Biochemist: An arginine stands out on one helix of this site, a turn away from a glutamate. The target is an acetyltransferase from Pseudomonadota: MHIRAAKTNDVVKISELVTSLSHFYLTKSENELPEWFAQTLTHSAFLKRLESHEYSNFIYELDGEIIGYLAMKGNSHLFHLFVSEKHQGKGLSRALWEFATSVCISNTYTLRSSIYAIPVYRKFGFIESDTAGEKDGISFQPMELRV

The starting binder is an antibody Fv: VH: EVQLVESGGGLIQPGGSLRLSCAASGLTSDIPGLSWVRQAPGKGLEWVSVISLNGQTKYADSVKGRFTISRDNSKNTLYLQMNSLRAEDTAVYYCARIGLFVPSWGQGTLVTVSS VL: DIQMTQSPSSLSASVGDRVTITCQASQDVSFRLNWYQQKPGKAPKLLIYDADTLHTGVPSRFSGSGSGTDFTFTISSLQPEDIATYYCQQLLRYPRTFGQGTRLEIK

In silico complex, binder last:
Amino acid sequence: MHIRAAKTNDVVKISELVTSLSHFYLTKSENELPEWFAQTLTHSAFLKRLESHEYSNFIYELDGEIIGYLAMKGNSHLFHLFVSEKHQGKGLSRALWEFATSVCISNTYTLRSSIYAIPVYRKFGFIESDTAGEKDGISFQPMELRV
Amino acid sequence: EVQLVESGGGLIQPGGSLRLSCAASGLTSDIPGLSWVRQAPGKGLEWVSVISLNGQTKYADSVKGRFTISRDNSKNTLYLQMNSLRAEDTAVYYCARIGLFVPSWGQGTLVTVSS
Amino acid sequence: DIQMTQSPSSLSASVGDRVTITCQASQDVSFRLNWYQQKPGKAPKLLIYDADTLHTGVPSRFSGSGSGTDFTFTISSLQPEDIATYYCQQLLRYPRTFGQGTRLEIK
């Protein structure tokens, strides 16, 4: 199986994956992320989540590379989902989600989606749960899945 | 490939108890989301219960309050404690890993509840 | 609970025929629908997951389609070894209910 729980020594490769995707979350007119968002993507933030009992972290590994990463906050909130650009469209986000929900069983799952990822989460069965919002130039769509 | 082997089935009188076991092998890491599914003789499949890696559980209404699913991660073993057994609990009980990438079913263990 | 209704409950067909089985969910289950084959005395075997995706090693004559509440399973050219009972299962909500099954026989 290519999916496993992340370990603390995975932090460098997780950070590399996330950094390689930075162009997806910056607008044309902005050169930097809002501080609240950028702080979630630091090496120390990933390490803290990997060590925390509050988070469950999963990776998709192929040929020694981390090509996907999913973090659950608690048992019900999808906090992060990143899939390498080269491997998008191959069902990896779906595979990570299925693995995560087989570890974290809840009655309702929640997330805040980028506008670009809404179609992906609809295929998981999520529906919009509130109006779209914006914080410091980053648009998001709250969504929920009742199981 | 994950291999699942059930045991503990047998003949029991109504009101009795049995504990089923499911030994899992061939997995190199955590075993997420293990389920019990049953099939009465000549009938269809019925989902019974699931337990997550961290111990969270769900049950079908037909068994809730009488059956308890549990796991021992150190032994890679799943259990189903069945109490207050009824004739309608007569079935082959399968241990199953239901998911996208490594679906596995055991061969089943027969539980017969009859006076 | 989400009820899963299969049609027909049984059918007979000739080798080489196209066979179609349907599964209807009482509520929207998105794409979260599996199809299983079960031969007598054996455990179920996964054929199709997520409504339309063939599991590894499953022959290409098997296919699935649909989303939401209406799903279809097709064998494009029936083979003698396809004698079995077929089940759908929704995986969106708990309990993860099965259809009642469709028994397939060769004429």

How do they meet?

Structural biologist: That arginine, target Arg94, forms a salt bridge with L:Asp50, while the heavy chain covers target Phe99, Val103 and Ile105. H: and L: mark the antibody chains, each numbered sequentially, and unprefixed residues are the target's. Every structure and outcome here is computed, with no lab measurement behind it.

Biochemist: What happens with H:Ser52 to Ala and H:Asn54 to Thr?

Structural biologist: The modelled interface deteriorates sharply. H:Ser52 originally lies against Val103 and Ile105 and hydrogen-bonds to the Val103 backbone, while H:Asn54 grazes Asn75 and Val103. The mutant cannot be placed reliably, so the lost serine hydroxyl is only a suspect.

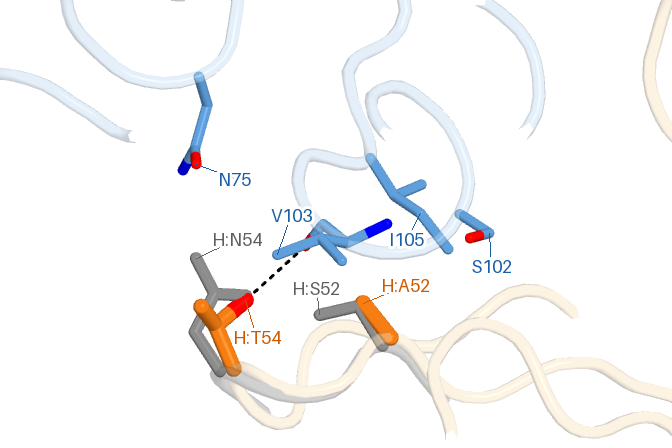
H:Ser52 to Ala and H:Asn54 to Thr, with old side chains gray, new ones orange, and target Asn75, Val103 and Ile105 blue. In every panel, a dashed line is a polar contact in that particular model; a bond that most other predictions lack is treated as absent in the text.

Biochemist: And H:Leu53 to Met with L:Asp50 to Gln?

Structural biologist: It is a far poorer predicted binder, with no dependable pose. H:Leu53 normally rests on Val103. Neutral glutamine cannot keep the Arg94 salt bridge, which may be the larger cost.

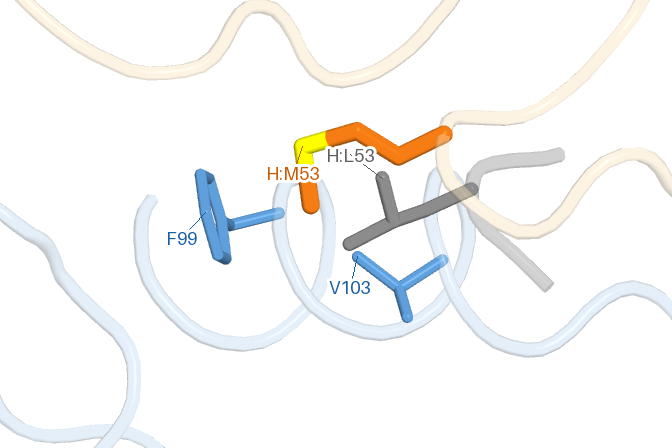
H:Leu53 to Met beside target Phe99 and Val103.

Biochemist: What about H:Gln56 to Lys, H:Gly99 to Asp and H:Leu100 to Phe?

Structural biologist: These are expected to reduce affinity greatly. Beforehand, H:Gln56 hydrogen-bonds to the Ile105 backbone, H:Gly99 brushes Glu98, and H:Leu100 lies across Arg94 and Glu98. Aspartate might repel Glu98, but the new arrangement is uncertain.

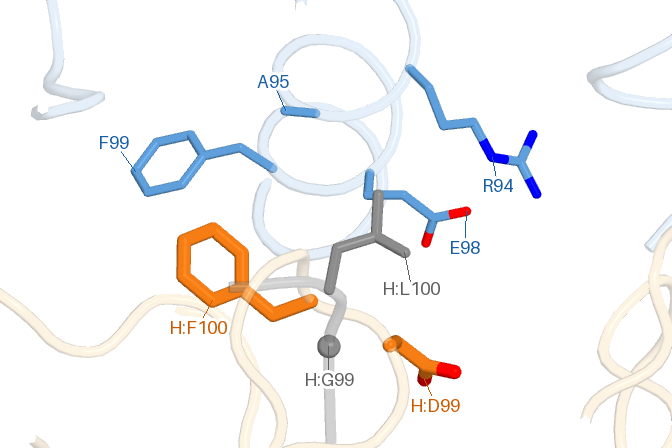
H:Leu100 to Phe and H:Gly99 to Asp near target Arg94 and Glu98.

Biochemist: H:Asn54 to Thr with L:Ser30 to Val?

Structural biologist: The modelled interaction gets much weaker, leaving no trustworthy pose. Valine lacks the hydroxyl that L:Ser30 offers the Lys123 backbone, although the threonine could also be responsible.

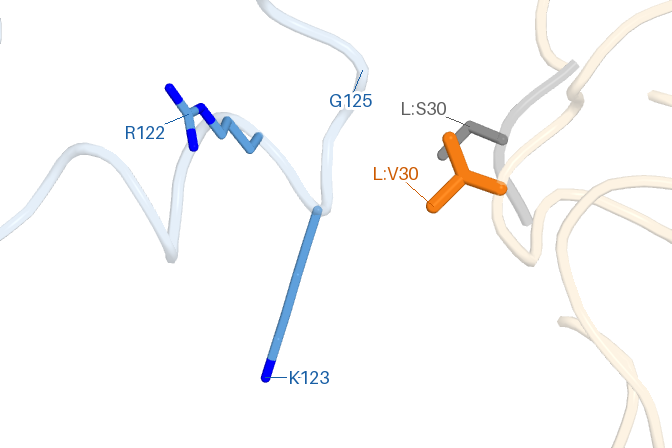
L:Ser30 to Val near target Arg122 and Lys123.

Biochemist: How does H:Pro32 to Leu fare with L:Ser30 to Ala?

Structural biologist: Predicted binding is again far poorer, and the placement unclear. H:Pro32 sits on Phe99 and Ser102 in the starting design. Alanine also removes the serine's hydrogen bond, a possible common cause.

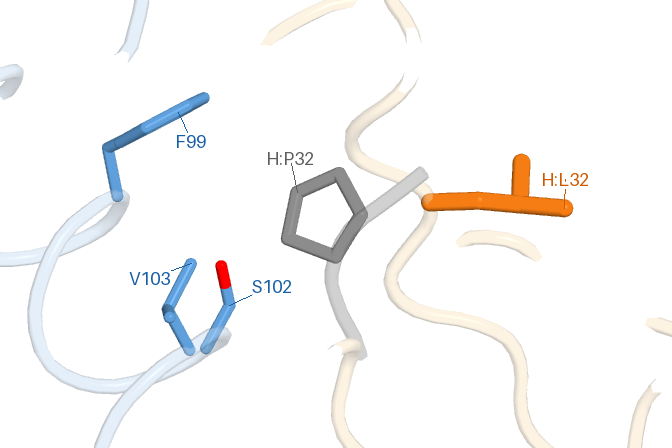
H:Pro32 to Leu with target Phe99, Ser102 and Val103.

Biochemist: And H:Asn54 to Lys with H:Gly99 to Met?

Structural biologist: The modelled interface improves, making this the current lead. Both positions previously only skim the target. Now H:Lys54 hydrogen-bonds to Ser56 and leans on Val103, H:Met99 covers Glu98 and Phe99, and H:Leu53 gains a backbone hydrogen bond with Ser102. The longer side chains plausibly fill unused space, though neither earns the credit alone.

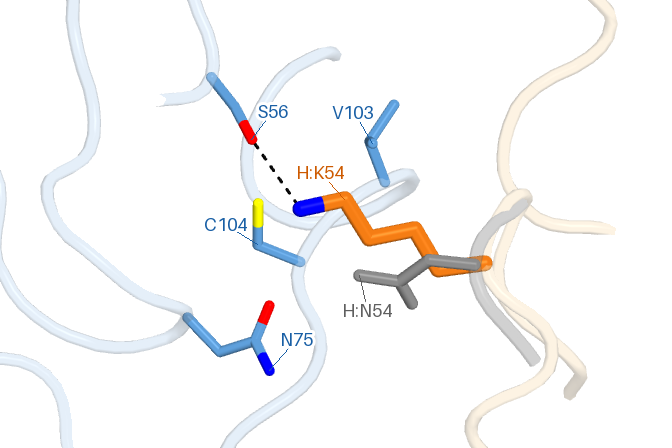
H:Asn54 to Lys among target Ser56, Asn75 and Val103.

Biochemist: From that lead, what do H:Val50 to Ser and H:Lys54 to Glu do?

Structural biologist: They are expected to reduce affinity severely, and no convincing pose emerges. Serine probably gives up valine's nonpolar contact with Ile105, while glutamate reverses the charge beside Ser56 and Val103.

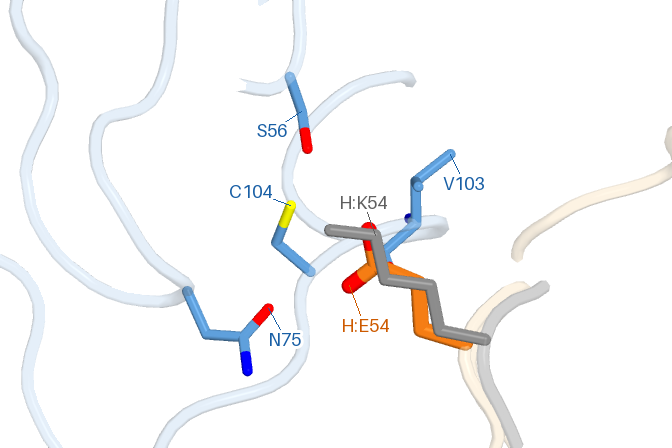
H:Lys54 to Glu, laid onto the earlier design's pose, near target Ser56 and Val103.

Biochemist: What about H:Lys54 to Leu with L:Leu92 to Glu?

Structural biologist: The modelled interaction becomes far weaker. Leucine's side chain cannot hydrogen-bond to Ser56, and glutamate puts a charge where L:Leu92 meets nonpolar Leu145. Either could matter, as the new contacts are unresolved.

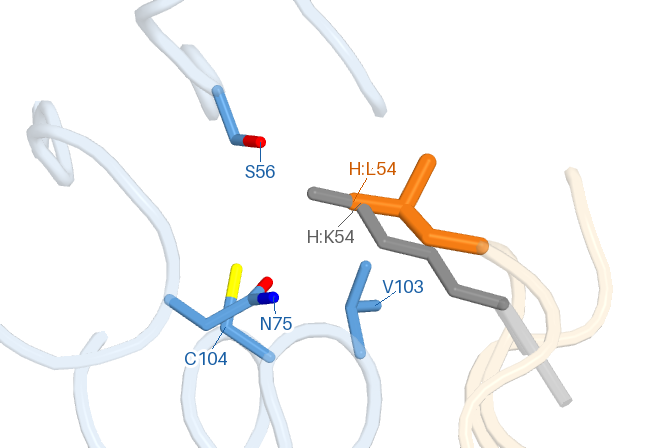
H:Lys54 to Leu near target Ser56 and Val103.

Biochemist: H:Pro32 to Met and H:Leu53 to Met?

Structural biologist: This mutant is a poorer predicted binder. H:Met32 adds Val103 to proline's contacts, and H:Met53 keeps leucine's Val103 contact and Ser102 backbone bond. However, H:Val50 loses Ile105, which may outweigh the gain.

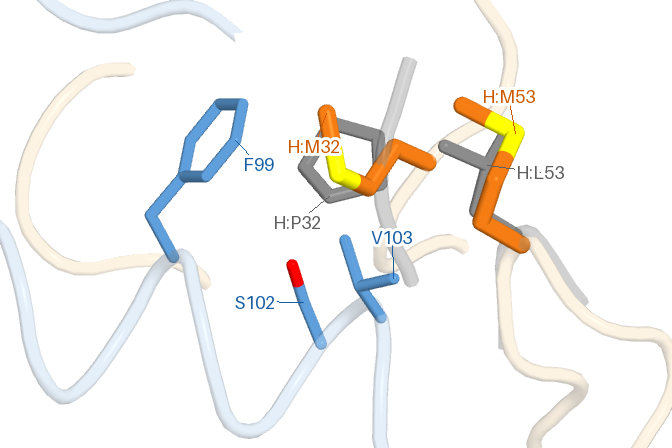
H:Pro32 to Met and H:Leu53 to Met beside target Phe99, Ser102 and Val103.

Biochemist: What follows from H:Gly33 to Thr and L:Leu92 to Tyr?

Structural biologist: The modelled interface deteriorates badly. In the current lead, H:Gly33 just reaches Ser102 and L:Leu92 rests on Leu145. Larger residues might crowd either spot, but there is no reliable structure to show it.

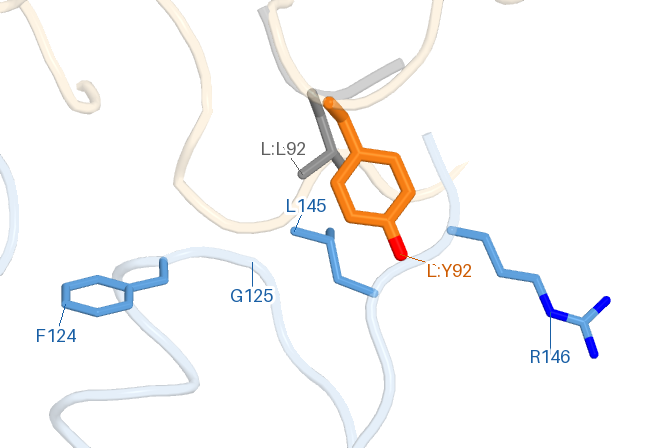
L:Leu92 to Tyr near target Gly125 and Leu145.

Biochemist: And H:Leu100 to Ile with H:Phe101 to Leu?

Structural biologist: The pair is expected to enhance affinity and is carried forward. H:Ile100 keeps the Arg94 and Glu98 contacts and adds a hydrogen bond from its backbone to Glu98. H:Leu101 meets Ile3 and Ala95, where the previous lead's phenylalanine meets only Ala95, and H:Met99 gains Ser102. Both positions stay hydrophobic, suggesting a better fit of shape.

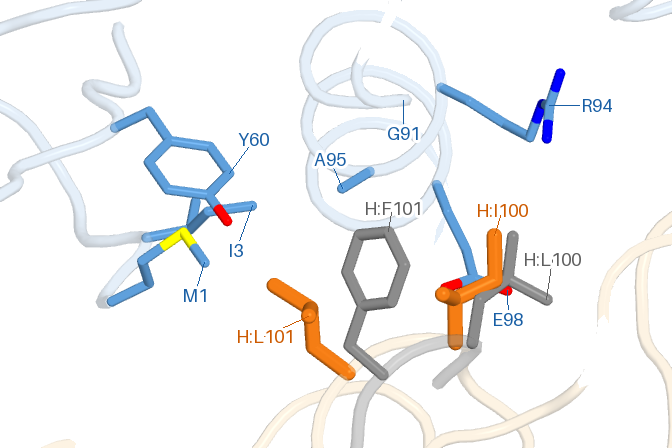
H:Leu100 to Ile and H:Phe101 to Leu with target Ile3, Arg94, Ala95 and Glu98.

Biochemist: How about H:Pro32 to Tyr, H:Gln56 to Trp and L:Ser30 to Glu?

Structural biologist: That gives a much poorer predicted binder without a settled pose. Bulky rings replace the proline on Phe99 and Ser102 and the glutamine bonded to Ile105, while glutamate replaces a serine now bonded to the Arg122 backbone. Crowding and lost hydrogen bonds are both plausible.

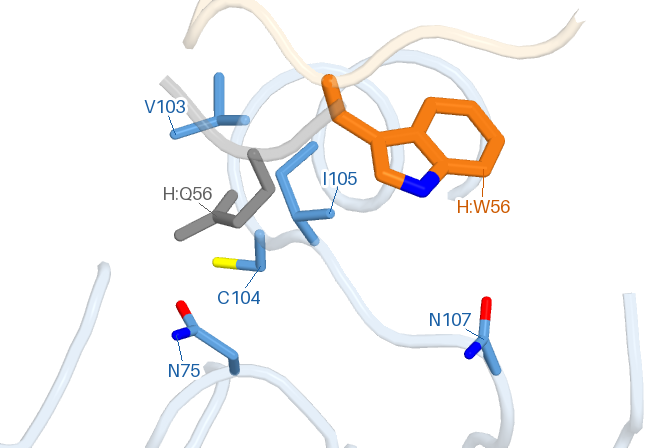
H:Gln56 to Trp near target Cys104 and Ile105.

Biochemist: H:Pro32 to Leu with L:Thr53 to Ser?

Structural biologist: Predicted binding is about unchanged, so the current lead stays. H:Leu32 adds Val103 to proline's contacts, H:Leu53 and H:Lys54 gain backbone bonds with Val103, and H:Ser52 shifts from Val103 to Cys104. Perhaps offsetting this, H:Val50 loses Ile105 and H:Met99 loses Ser102. Neither L:Thr53 nor its replacement steadily touches the target.

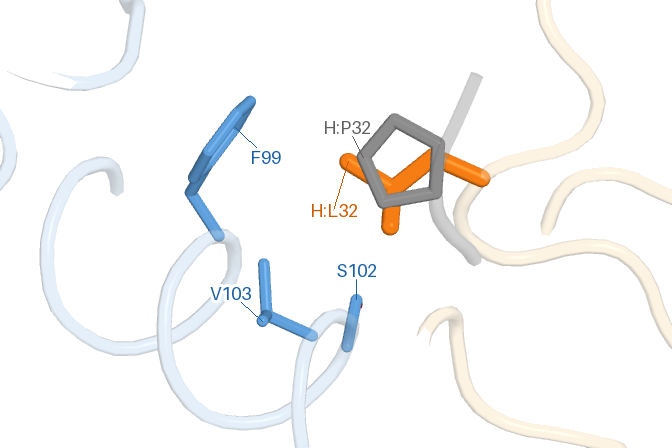
H:Pro32 to Leu beside target Phe99, Ser102 and Val103.

Biochemist: What do H:Gly33 to Tyr and L:Asp50 to Gln do?

Structural biologist: The modelled interaction gets far weaker, and its geometry is doubtful. Tyrosine may not fit where glycine skims Ser102, and glutamine again removes the charge paired with Arg94.

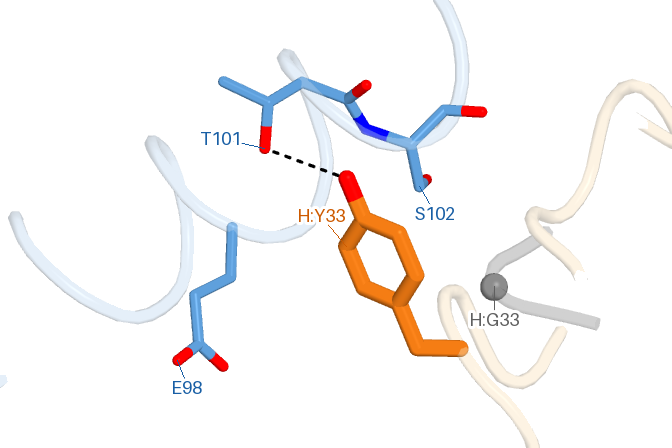
H:Gly33 to Tyr near target Glu98, Thr101 and Ser102.

Biochemist: And H:Pro32 to Leu, L:Phe31 to Trp and L:His55 to Gln?

Structural biologist: The modelled interaction gets stronger, and all three are kept. L:Trp31 spans Arg122 and Lys123, where phenylalanine covers only Lys123. H:Leu32 again reaches Val103, with the same new backbone bonds and H:Ser52 shift, while H:Val50 loses Ile105 and H:Lys54 loses Ser56. Neither L:His55 nor its replacement makes steady contact. Since H:Leu32 brings no gain alongside L:Ser53, the broader tryptophan ring is the likeliest contributor, though no mutant isolates it.

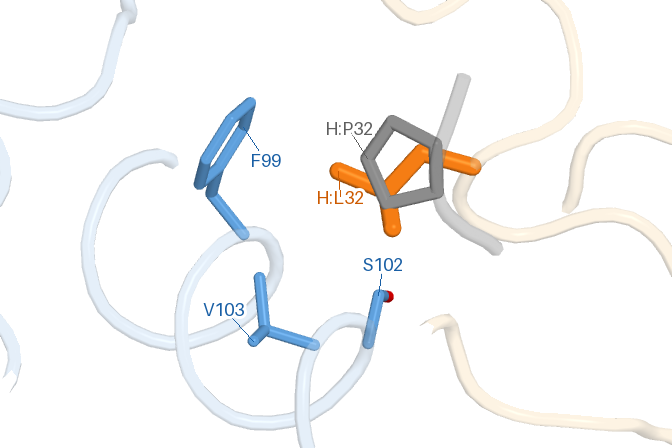
H:Pro32 to Leu with target Phe99, Ser102 and Val103.

Biochemist: Which design is best overall?

Structural biologist: This one, a far better predicted binder than the start, with a confidently modelled interface. It carries H:Leu32, H:Lys54, H:Met99, H:Ile100, H:Leu101, L:Trp31 and L:Gln55: VH: EVQLVESGGGLIQPGGSLRLSCAASGLTSDILGLSWVRQAPGKGLEWVSVISLKGQTKYADSVKGRFTISRDNSKNTLYLQMNSLRAEDTAVYYCARIMILVPSWGQGTLVTVSS VL: DIQMTQSPSSLSASVGDRVTITCQASQDVSWRLNWYQQKPGKAPKLLIYDADTLQTGVPSRFSGSGSGTDFTFTISSLQPEDIATYYCQQLLRYPRTFGQGTRLEIK

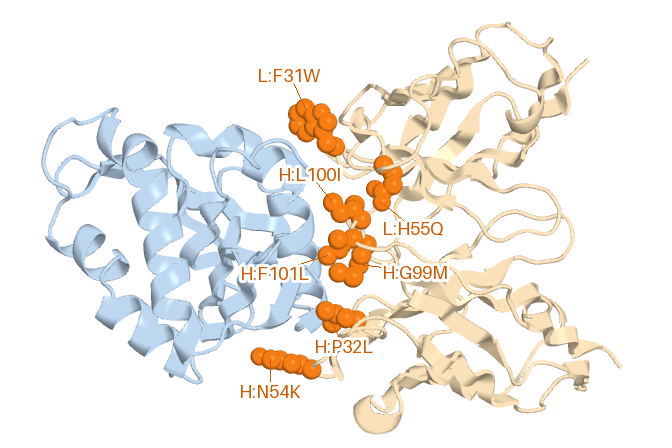
The final complex, with the target pale blue, the binder pale orange and side chains differing from the start as orange spheres.

Biochemist: So what does this target want?

Structural biologist: The predictions favor nonaromatic hydrophobic side chains along the Arg94 helix and beside it: H:Leu32 and H:Leu53 on Val103, H:Met99 on Phe99, H:Ile100 across Arg94 and Glu98, and H:Leu101 on Ile3. Around these they favor long polar residues, with H:Lys54, H:Gln56 and H:Lys58 hydrogen-bonding to Asn75, the Ile105 backbone and Asn107, respectively. The light chain supplies L:Trp31 over Arg122 and Lys123, acidic L:Asp50 and L:Asp52 opposite Arg94 and Lys123, and L:Arg93 and L:Tyr94 against Val147.

The predictions disfavor losing the hydroxyls of H:Ser52 or L:Ser30, neutralizing L:Asp50, enlarging H:Gly33, replacing H:Gln56 or L:Leu92, and putting acids in place of H:Lys54 or H:Met99. Each caution is tentative, because those replacements always come with others.